Fitting a minibinder to the strands and loops of a bacterial aspartyl protease

A protein surface that mixes oily and charged groups poses two problems at once. Nonpolar side chains gain from being covered, whereas polar ones pay for leaving water unless they find a partner. The site considered here, on an aspartyl protease family protein from Bacteroidota, was such a mixture, with loops bearing proline and isoleucine beside strands bearing threonines, acids and bases. All structures and outcomes below were computed, and none came from an assay.

Target sequence: MSKSLTLKGAGILRVIETPIIIHNPATNNSIKYSAIWDTGATGSVITKKVSADLGLIPTGMSHVNTANGVAIQRTFTVDISFTNGAKAEGIAVTELDDLAGDSEVLIGMDLISLGDFSITNHNGKTCMSFRIPSAHEIDYVASPNFGVVKVTPAASVPQAKPNDKCPCGSGEKYKRCHGKR

Starting binder, 92 residues: MSEAARRFVKVVEDLLPQAERLAARREGEYVFHVYPHKIGVGEISGEEYARQLKLLIEAMFRRKGYEVEVDVEVESRKGDEVEVDIFVWVRV

The two are predicted to dock like this:
Amino acid sequence: MSKSLTLKGAGILRVIETPIIIHNPATNNSIKYSAIWDTGATGSVITKKVSADLGLIPTGMSHVNTANGVAIQRTFTVDISFTNGAKAEGIAVTELDDLAGDSEVLIGMDLISLGDFSITNHNGKTCMSFRIPSAHEIDYVASPNFGVVKVTPAASVPQAKPNDKCPCGSGEKYKRCHGKR
Amino acid sequence: MSEAARRFVKVVEDLLPQAERLAARREGEYVFHVYPHKIGVGEISGEEYARQLKLLIEAMFRRKGYEVEVDVEVESRKGDEVEVDIFVWVRV
């Protein structure tokens, strides 16, 4: 069953933040936090506030590159619930001191790659959406008009010349498509 | 740099995949013994760490439908590190 969530901004969002629930699998306790979504992170992150709030025990370690060399940070095992009702179980998350803003969780590519993730900024309003499982591929090179509404009155559609792009939006010449585009 | 890097074994994260590999071969009872490993626990007492680790491992197995018993013993403590000995009995 597909599960989806959407965040719509009133304008351009410079940071994608959504609510998220972190669970301690050992106790079944859970707490809601604000999470930043970050495609530039390979793994997901919690702050020390989260590990302390939930009484998490460390279950591993991760190496983090810093300006001063490699630092070793503790990792924890958590379950994560998204607002769409999807739950990711047994996720290793790295502990850091702080994150930007009021967020206590960072959602990295380990979680984003479980589904389809999009950000659009049509008419100056950000729409972020995420769904699990992945069900679609969007390739603007192969389909440059994907999602663009074209209004052509059927009675007034001119005959395309053979070498014009087909009006159906396929990207094919008219002679090789609908009129021999 | 990779040569100088040290990583603790991920005790909890390794147990379930090992059990699943063995169970895929046949039904039965399996016992996993995790060699004692040192792990940094910070200010949590060794006894509290052991209790929580037992609960965590049990939860990870039980939510996959396994019957499980877990025994965690504290072998030693030095500073913020503990050394624990773990036995996991799994029925598939």

In the starting model, binder Tyr49, Gln52 and Leu53, all on the second helix, surrounded target Ile57. Further along, binder Leu56 lay against target Pro25 and Thr77, and binder Arg63 paired with target Asp79 and Glu89. Binder Ile39, on the second strand, covered target Pro58 and Thr59, and binder Val12, on the first helix, also reached Thr59. A script chose the edits, always to the binder, and each mutant was built on and compared with the best design so far, called the template.

The first mutant combined G42S and L56M, and its predicted affinity sank far below the template's. Binder Gly42, in a loop, had only grazed target Arg74, while Leu56 had rested on target Pro25 and Thr77. No reliable bound arrangement emerged for the mutant. Serine may have restricted the loop, or flexible methionine may have fitted less well than branched leucine. The starting design remained the template.

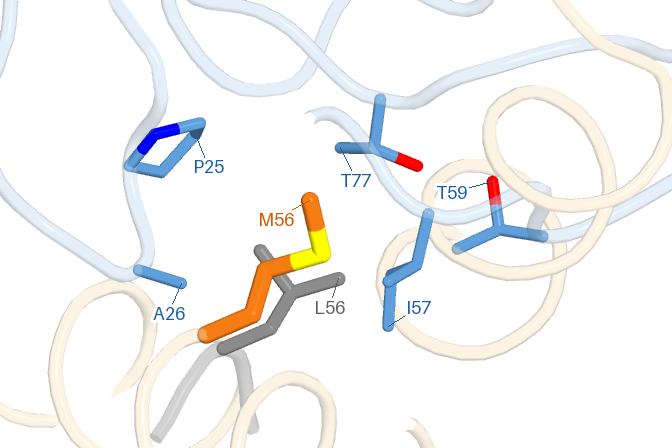
L56M laid onto the template's pose near target Pro25, Ile57 and Thr77, with the old side chain gray, the new one orange and target residues blue. In every panel, a dashed line is a polar contact in that particular model; only those that persist from model to model count as bonds in the text.

Next, R6S with G46A was predicted to raise binding. On the first helix, binder Arg6 had brushed target His63, and in the shifted pose Ser6 brushed target Met61. Position 46, on the second helix, made no lasting contact as either residue. The contacts explained little, although alanine generally stabilizes a helix relative to glycine, and losing a long charged side chain may have let the binder settle differently. Both edits entered the template.

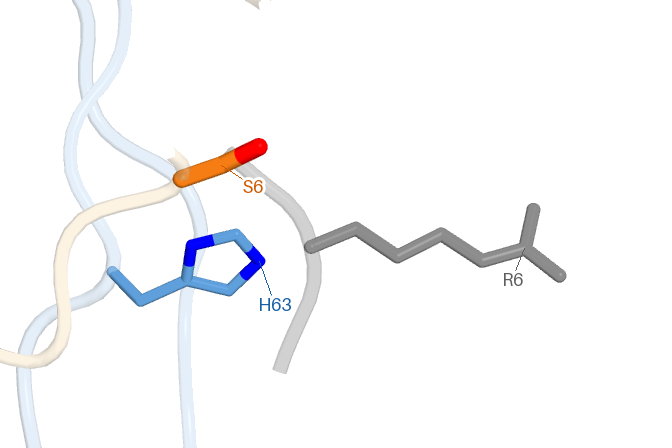
R6S near target His63, with the old binder laid onto the new pose.

The pairing of A4E and R63V was computed to be strongly affinity-reducing. Binder Ala4, on the first helix, had scarcely met target Ser62, but Arg63 had formed salt bridges with target Asp79 and Glu89 and lain against the latter. The mutant could not be placed with confidence. Short, uncharged valine cannot pair with those acids, which made it the likelier cause, though Glu4 was not cleared. The pair was discarded.

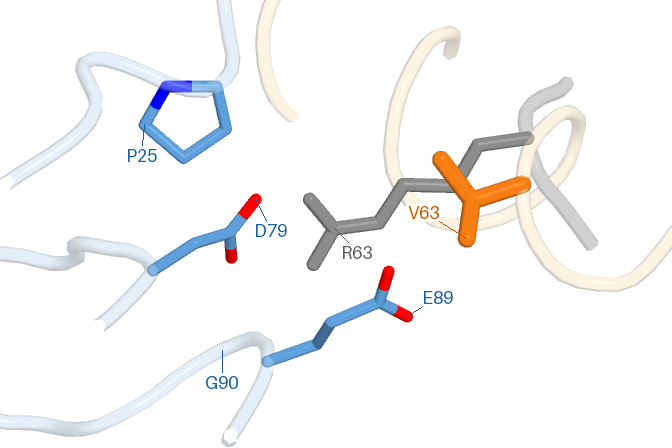
R63V laid onto the template's pose near target Asp79 and Glu89.

With E13D, Y49R and L55F, affinity probably fell far below that of the template, which was retained. Binder Glu13, on the first helix, had no stable contact, and Leu55, on the second, just reached target Ala26. Binder Tyr49 had covered target Ile57 and Pro58 and hydrogen-bonded to the proline's backbone. No dependable complex was found, perhaps because arginine put a charge where a ring had covered nonpolar surface.

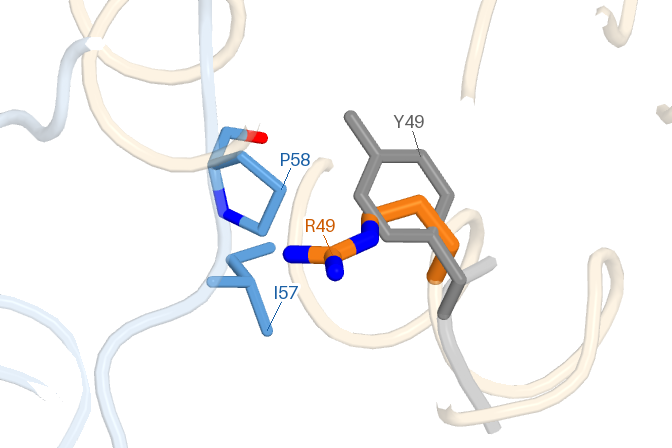
Y49R laid onto the template's pose beside target Ile57 and Pro58.

Together, V12T, G40Y and Y49F were expected to keep binding steady. Binder Val12 had no persistent contact in this template, whereas Thr12 hydrogen-bonded to target Thr77. On the second strand, Gly40 had skimmed target Pro58 and Arg74, and Tyr40 lay against target Met61 and Arg74. Binder Phe49 still covered target Ile57 and Pro58 but lacked the hydrogen bond, and binder Ile39 lost touch with target Gly60. Gains and losses may have cancelled, and the template stood.

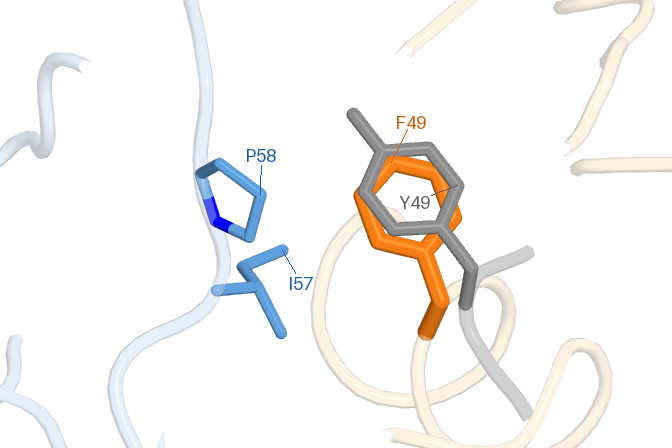
Y49F beside target Ile57 and Pro58.

The prediction for L56K with A59M was a large loss of affinity. On the second helix, binder Leu56 had sat against target Pro25 and Ala26, with Ala59 at the margin of the same pair. The mutant had no credible docking. Lysine may have brought an unpaired charge into a nonpolar contact, or methionine may have crowded the loop. Neither edit was kept.

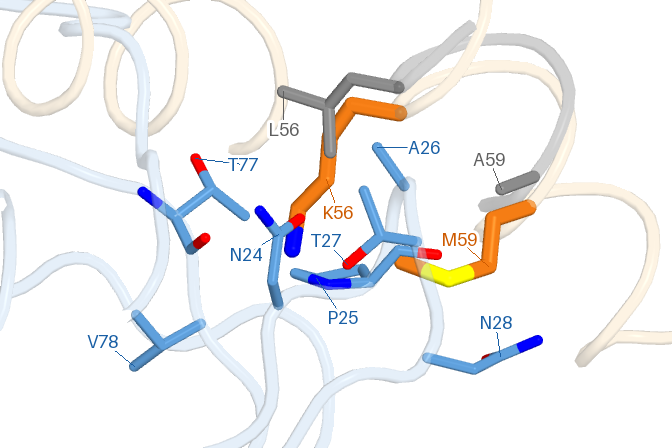
L56K and A59M laid onto the template's pose near target Pro25, Ala26 and Thr77.

A mutant bearing E3T, Q52L and L56V probably bound far more weakly than the template. All three edits struck contacts. Binder Glu3, on the first helix, had touched and hydrogen-bonded to target Ser62, Gln52 had leaned on target Ile57, and Leu56 on target Pro25 and Ala26. The model settled on no clear complex. Valine is shorter than leucine and less comfortable in a helix, but any of the three could have contributed, and all were dropped.

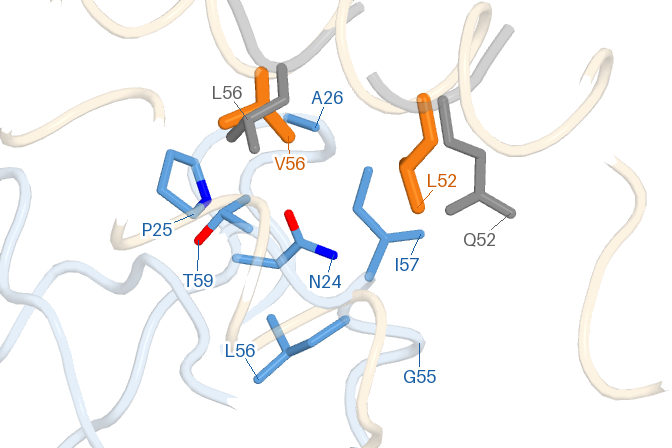
L56V and Q52L laid onto the template's pose near target Asn24, Pro25, Ala26 and Ile57.

On its own, A5L lowered predicted binding. Binder Ala5, on the first helix, had made no regular contact, and Leu5 merely grazed target Met61. The contacts did not account for the loss, though the added nonpolar bulk apparently found little to cover. The template kept alanine.

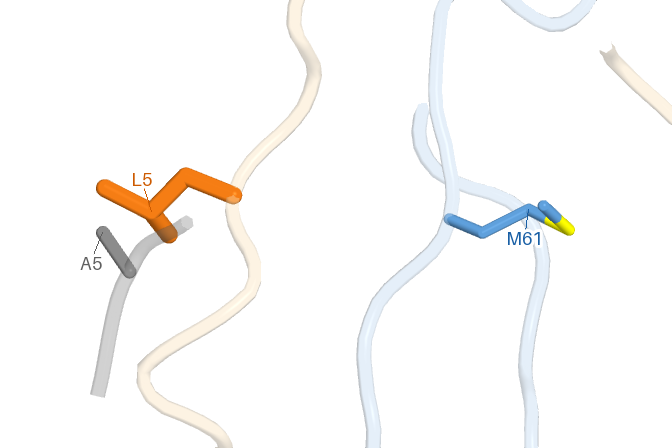
A5L near target Met61, with the old binder laid onto the new pose.

The set S6R, V34F and F61H was modelled as strongly affinity-reducing. Binder Ser6 had lightly touched target Met61, while Val34 on the second strand and Phe61 on the second helix had no sustained contact. No trustworthy placement resulted. Arg6 had been compatible with docking in the starting design, so a disturbance of the binder's own fold by the other two edits was plausible. The set was rejected.

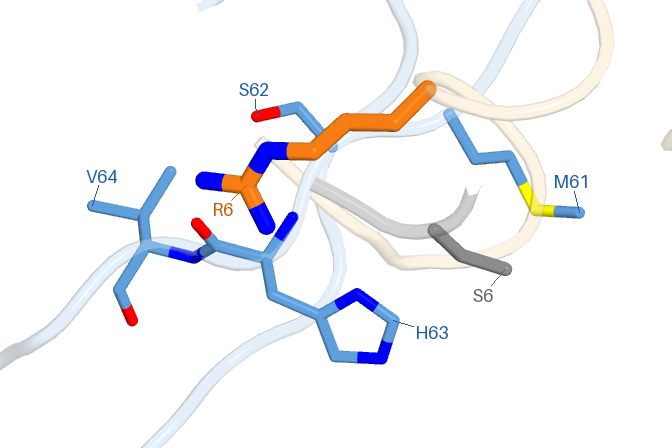
S6R laid onto the template's pose near target Met61, Ser62 and His63.

For A4V, H37T and L53V, affinity probably slipped below the template's. The binder moved, and position 4 went from skimming target Ser62 to resting on target Ile91 and Asp110, with a backbone hydrogen bond to target Ala92. However, position 37 on the second strand lost its faint contact with target Thr59, Val53 hardly reached the target Ile57 that leucine had covered, and binder Ile39 left target Gly60. New contacts at the edge seemingly could not repay a loosened centre, and the template was unchanged.

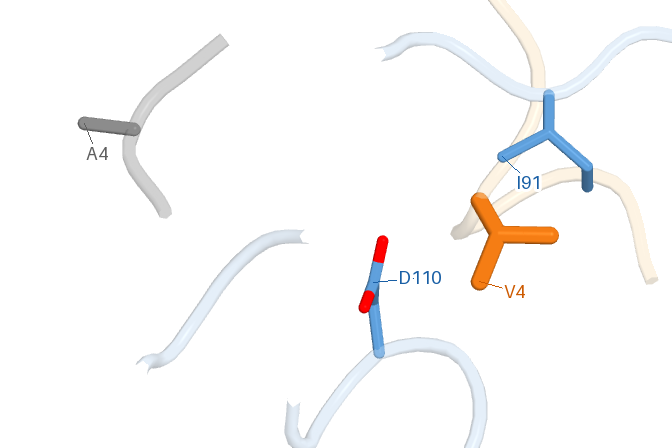
A4V near target Ile91 and Asp110, with the old binder laid onto the new pose.

Combining G40V and R63M was predicted to lower binding sharply. Binder Gly40 had been in slight contact with target Pro58 and Arg74, and Arg63 had bridged target Asp79 and Glu89. The mutant's position on the target was unresolved. Methionine offers much of arginine's length without its charge, and position 40 had accepted tyrosine, so the lost salt bridges were the stronger suspect, although valine's branching could also have mattered. Neither edit was adopted.

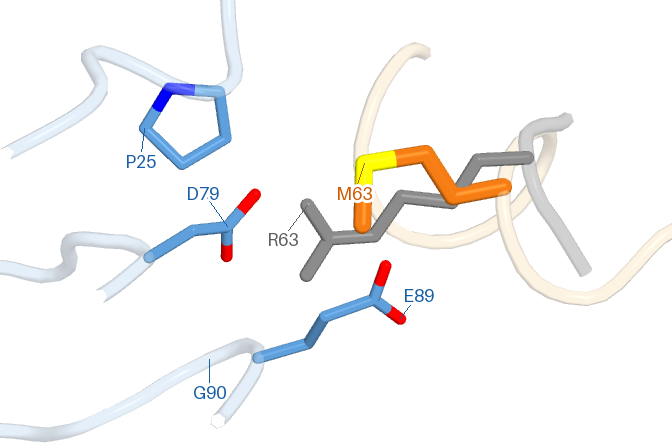
R63M laid onto the template's pose near target Asp79 and Glu89.

The single edit A59V was computed to be affinity-enhancing. Binder Ala59 had brushed target Pro25 and Ala26, and Val59 brushed only Pro25. The pose shifted, however, giving binder Gln52 a hydrogen bond to target Asn24 while bringing binder Arg63 near the like charge of target Lys87. A modest increase in bulk seemed to have reseated the helix, with a benefit that outweighed any repulsion. Val59 joined the template.

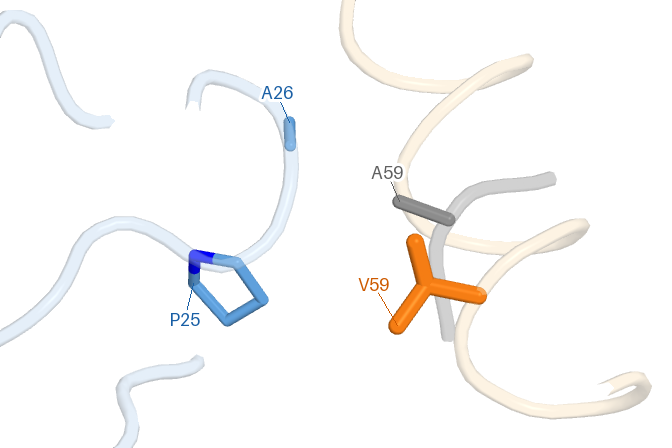
A59V beside target Pro25 and Ala26.

With A4T, I44G and L53S, modelled affinity dropped below the template's. Binder Ala4 had no settled contact by then, and Thr4 only glanced off target Met61 and His63 in an altered pose. Binder Ile44, in a loop, and Leu53 had both pressed on target Ile57, but Gly44 lost that contact and Ser53 barely kept it. Uncovering the isoleucine from two sides was the likely cost, and the mutant was set aside.

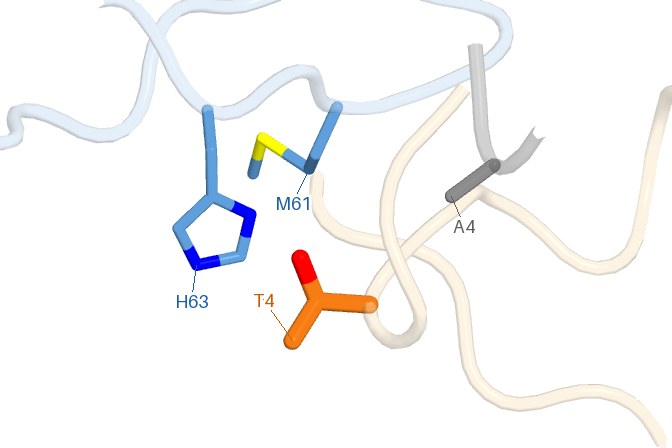
A4T near target Met61 and His63, with the old binder laid onto the new pose.

Introducing Q18D, H33L and D71E was predicted to raise binding greatly. Binder position 18, in a loop, went from no stable contact to grazing target Gly60 and Met61. Positions 33 and 71, on the second and third strands, stayed clear of the target before and after. As the pose shifted, binder Leu15 came to rest on target Thr59 and Thr77 and binder Leu16 on Thr59, while binder Leu56 left Thr77. The gain probably arose indirectly, as existing leucines covered the threonines' methyl groups. No single edit could be credited, and all three passed into the template.

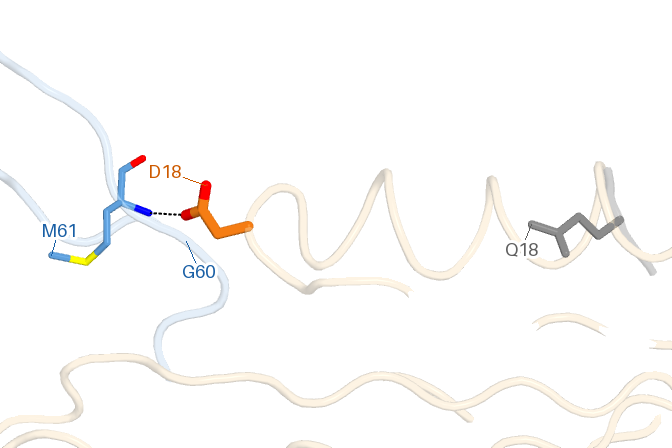
Q18D near target Gly60 and Met61, with the old binder laid onto the new pose.

The computed verdict on L53Y with L56H was a steep fall in affinity. Binder Leu53 had lain against target Ile57, and Leu56 against target Pro25 and Ile57. No convincing complex formed in the model. Two rigid rings with polar groups may have suited this nonpolar surface poorly, and the template kept both leucines.

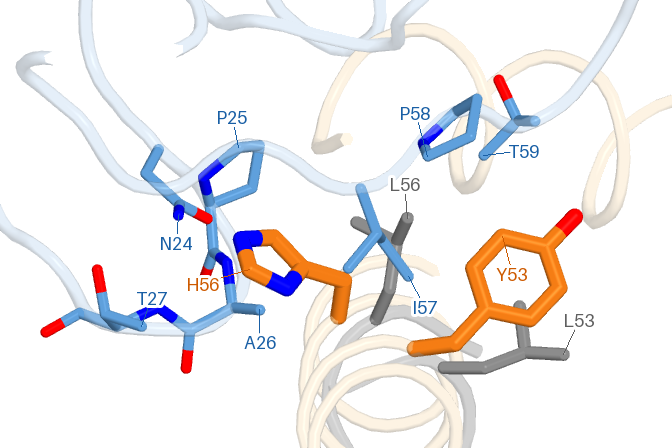
L56H and L53Y laid onto the template's pose near target Pro25, Ile57 and Pro58.

Tried alone, Y49F probably left affinity level with the template's. Binder Phe49 covered target Ile57 and Pro58 as tyrosine had, without the hydrogen bond to the Pro58 backbone, and binder Gln52 gained contact with target Ala26 and Thr27. This suggested that the ring mattered more than its hydroxyl. Tyr49 was retained.

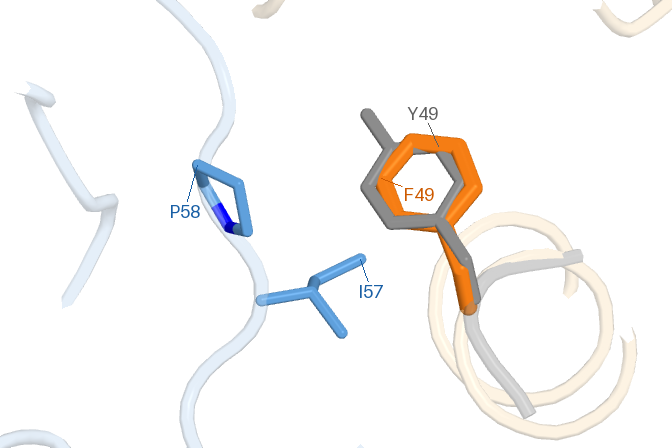
Y49F next to target Ile57 and Pro58.

The best design overall carried R6S, Q18D, H33L, G46A, A59V and D71E. It had a confidently modelled interface and was predicted to bind far better than the starting design.

Final binder: MSEAASRFVKVVEDLLPDAERLAARREGEYVFLVYPHKIGVGEISAEEYARQLKLLIEVMFRRKGYEVEVEVEVESRKGDEVEVDIFVWVRV

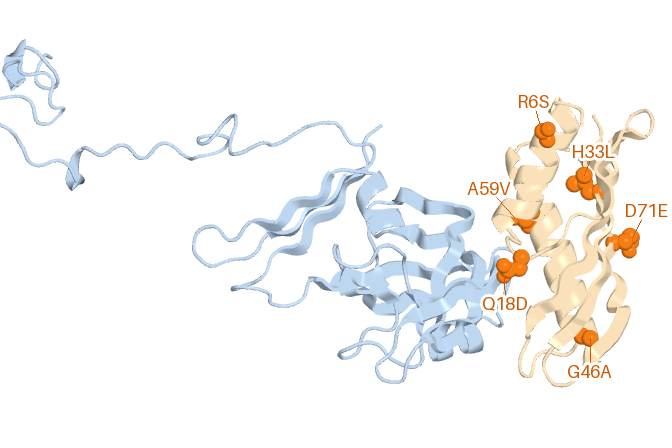
The whole final complex, with the target pale blue, the binder pale orange and side chains that differ from the start as orange spheres.

The predictions favored a binder that enclosed target Ile57 with nonpolar side chains, namely Ile44, Leu53, Leu56 and an aromatic ring at 49, either tyrosine or phenylalanine. Binder Gln52 added hydrogen bonds to target Asn24 and the Gly55 backbone. Binder Leu55, Leu56, Val59 and Met60 covered target Pro25 and Ala26, while Leu15, Leu16 and Ile39 gathered around target Thr59, and Val41 made a backbone hydrogen bond with target Arg74. Opposite target Asp79 and Glu89, the models favored the long, positive side chain of binder Arg63.

The predictions disfavored neutralizing binder Arg63, replacing binder Leu56, shrinking or enlarging Leu53, and putting a charge at 49, though each of these changes came with other edits. Leucine at binder position 5 was disfavored on its own. The predicted gains came from edits at the rim of the interface or away from it, which kept the central side chains and appeared to seat them better.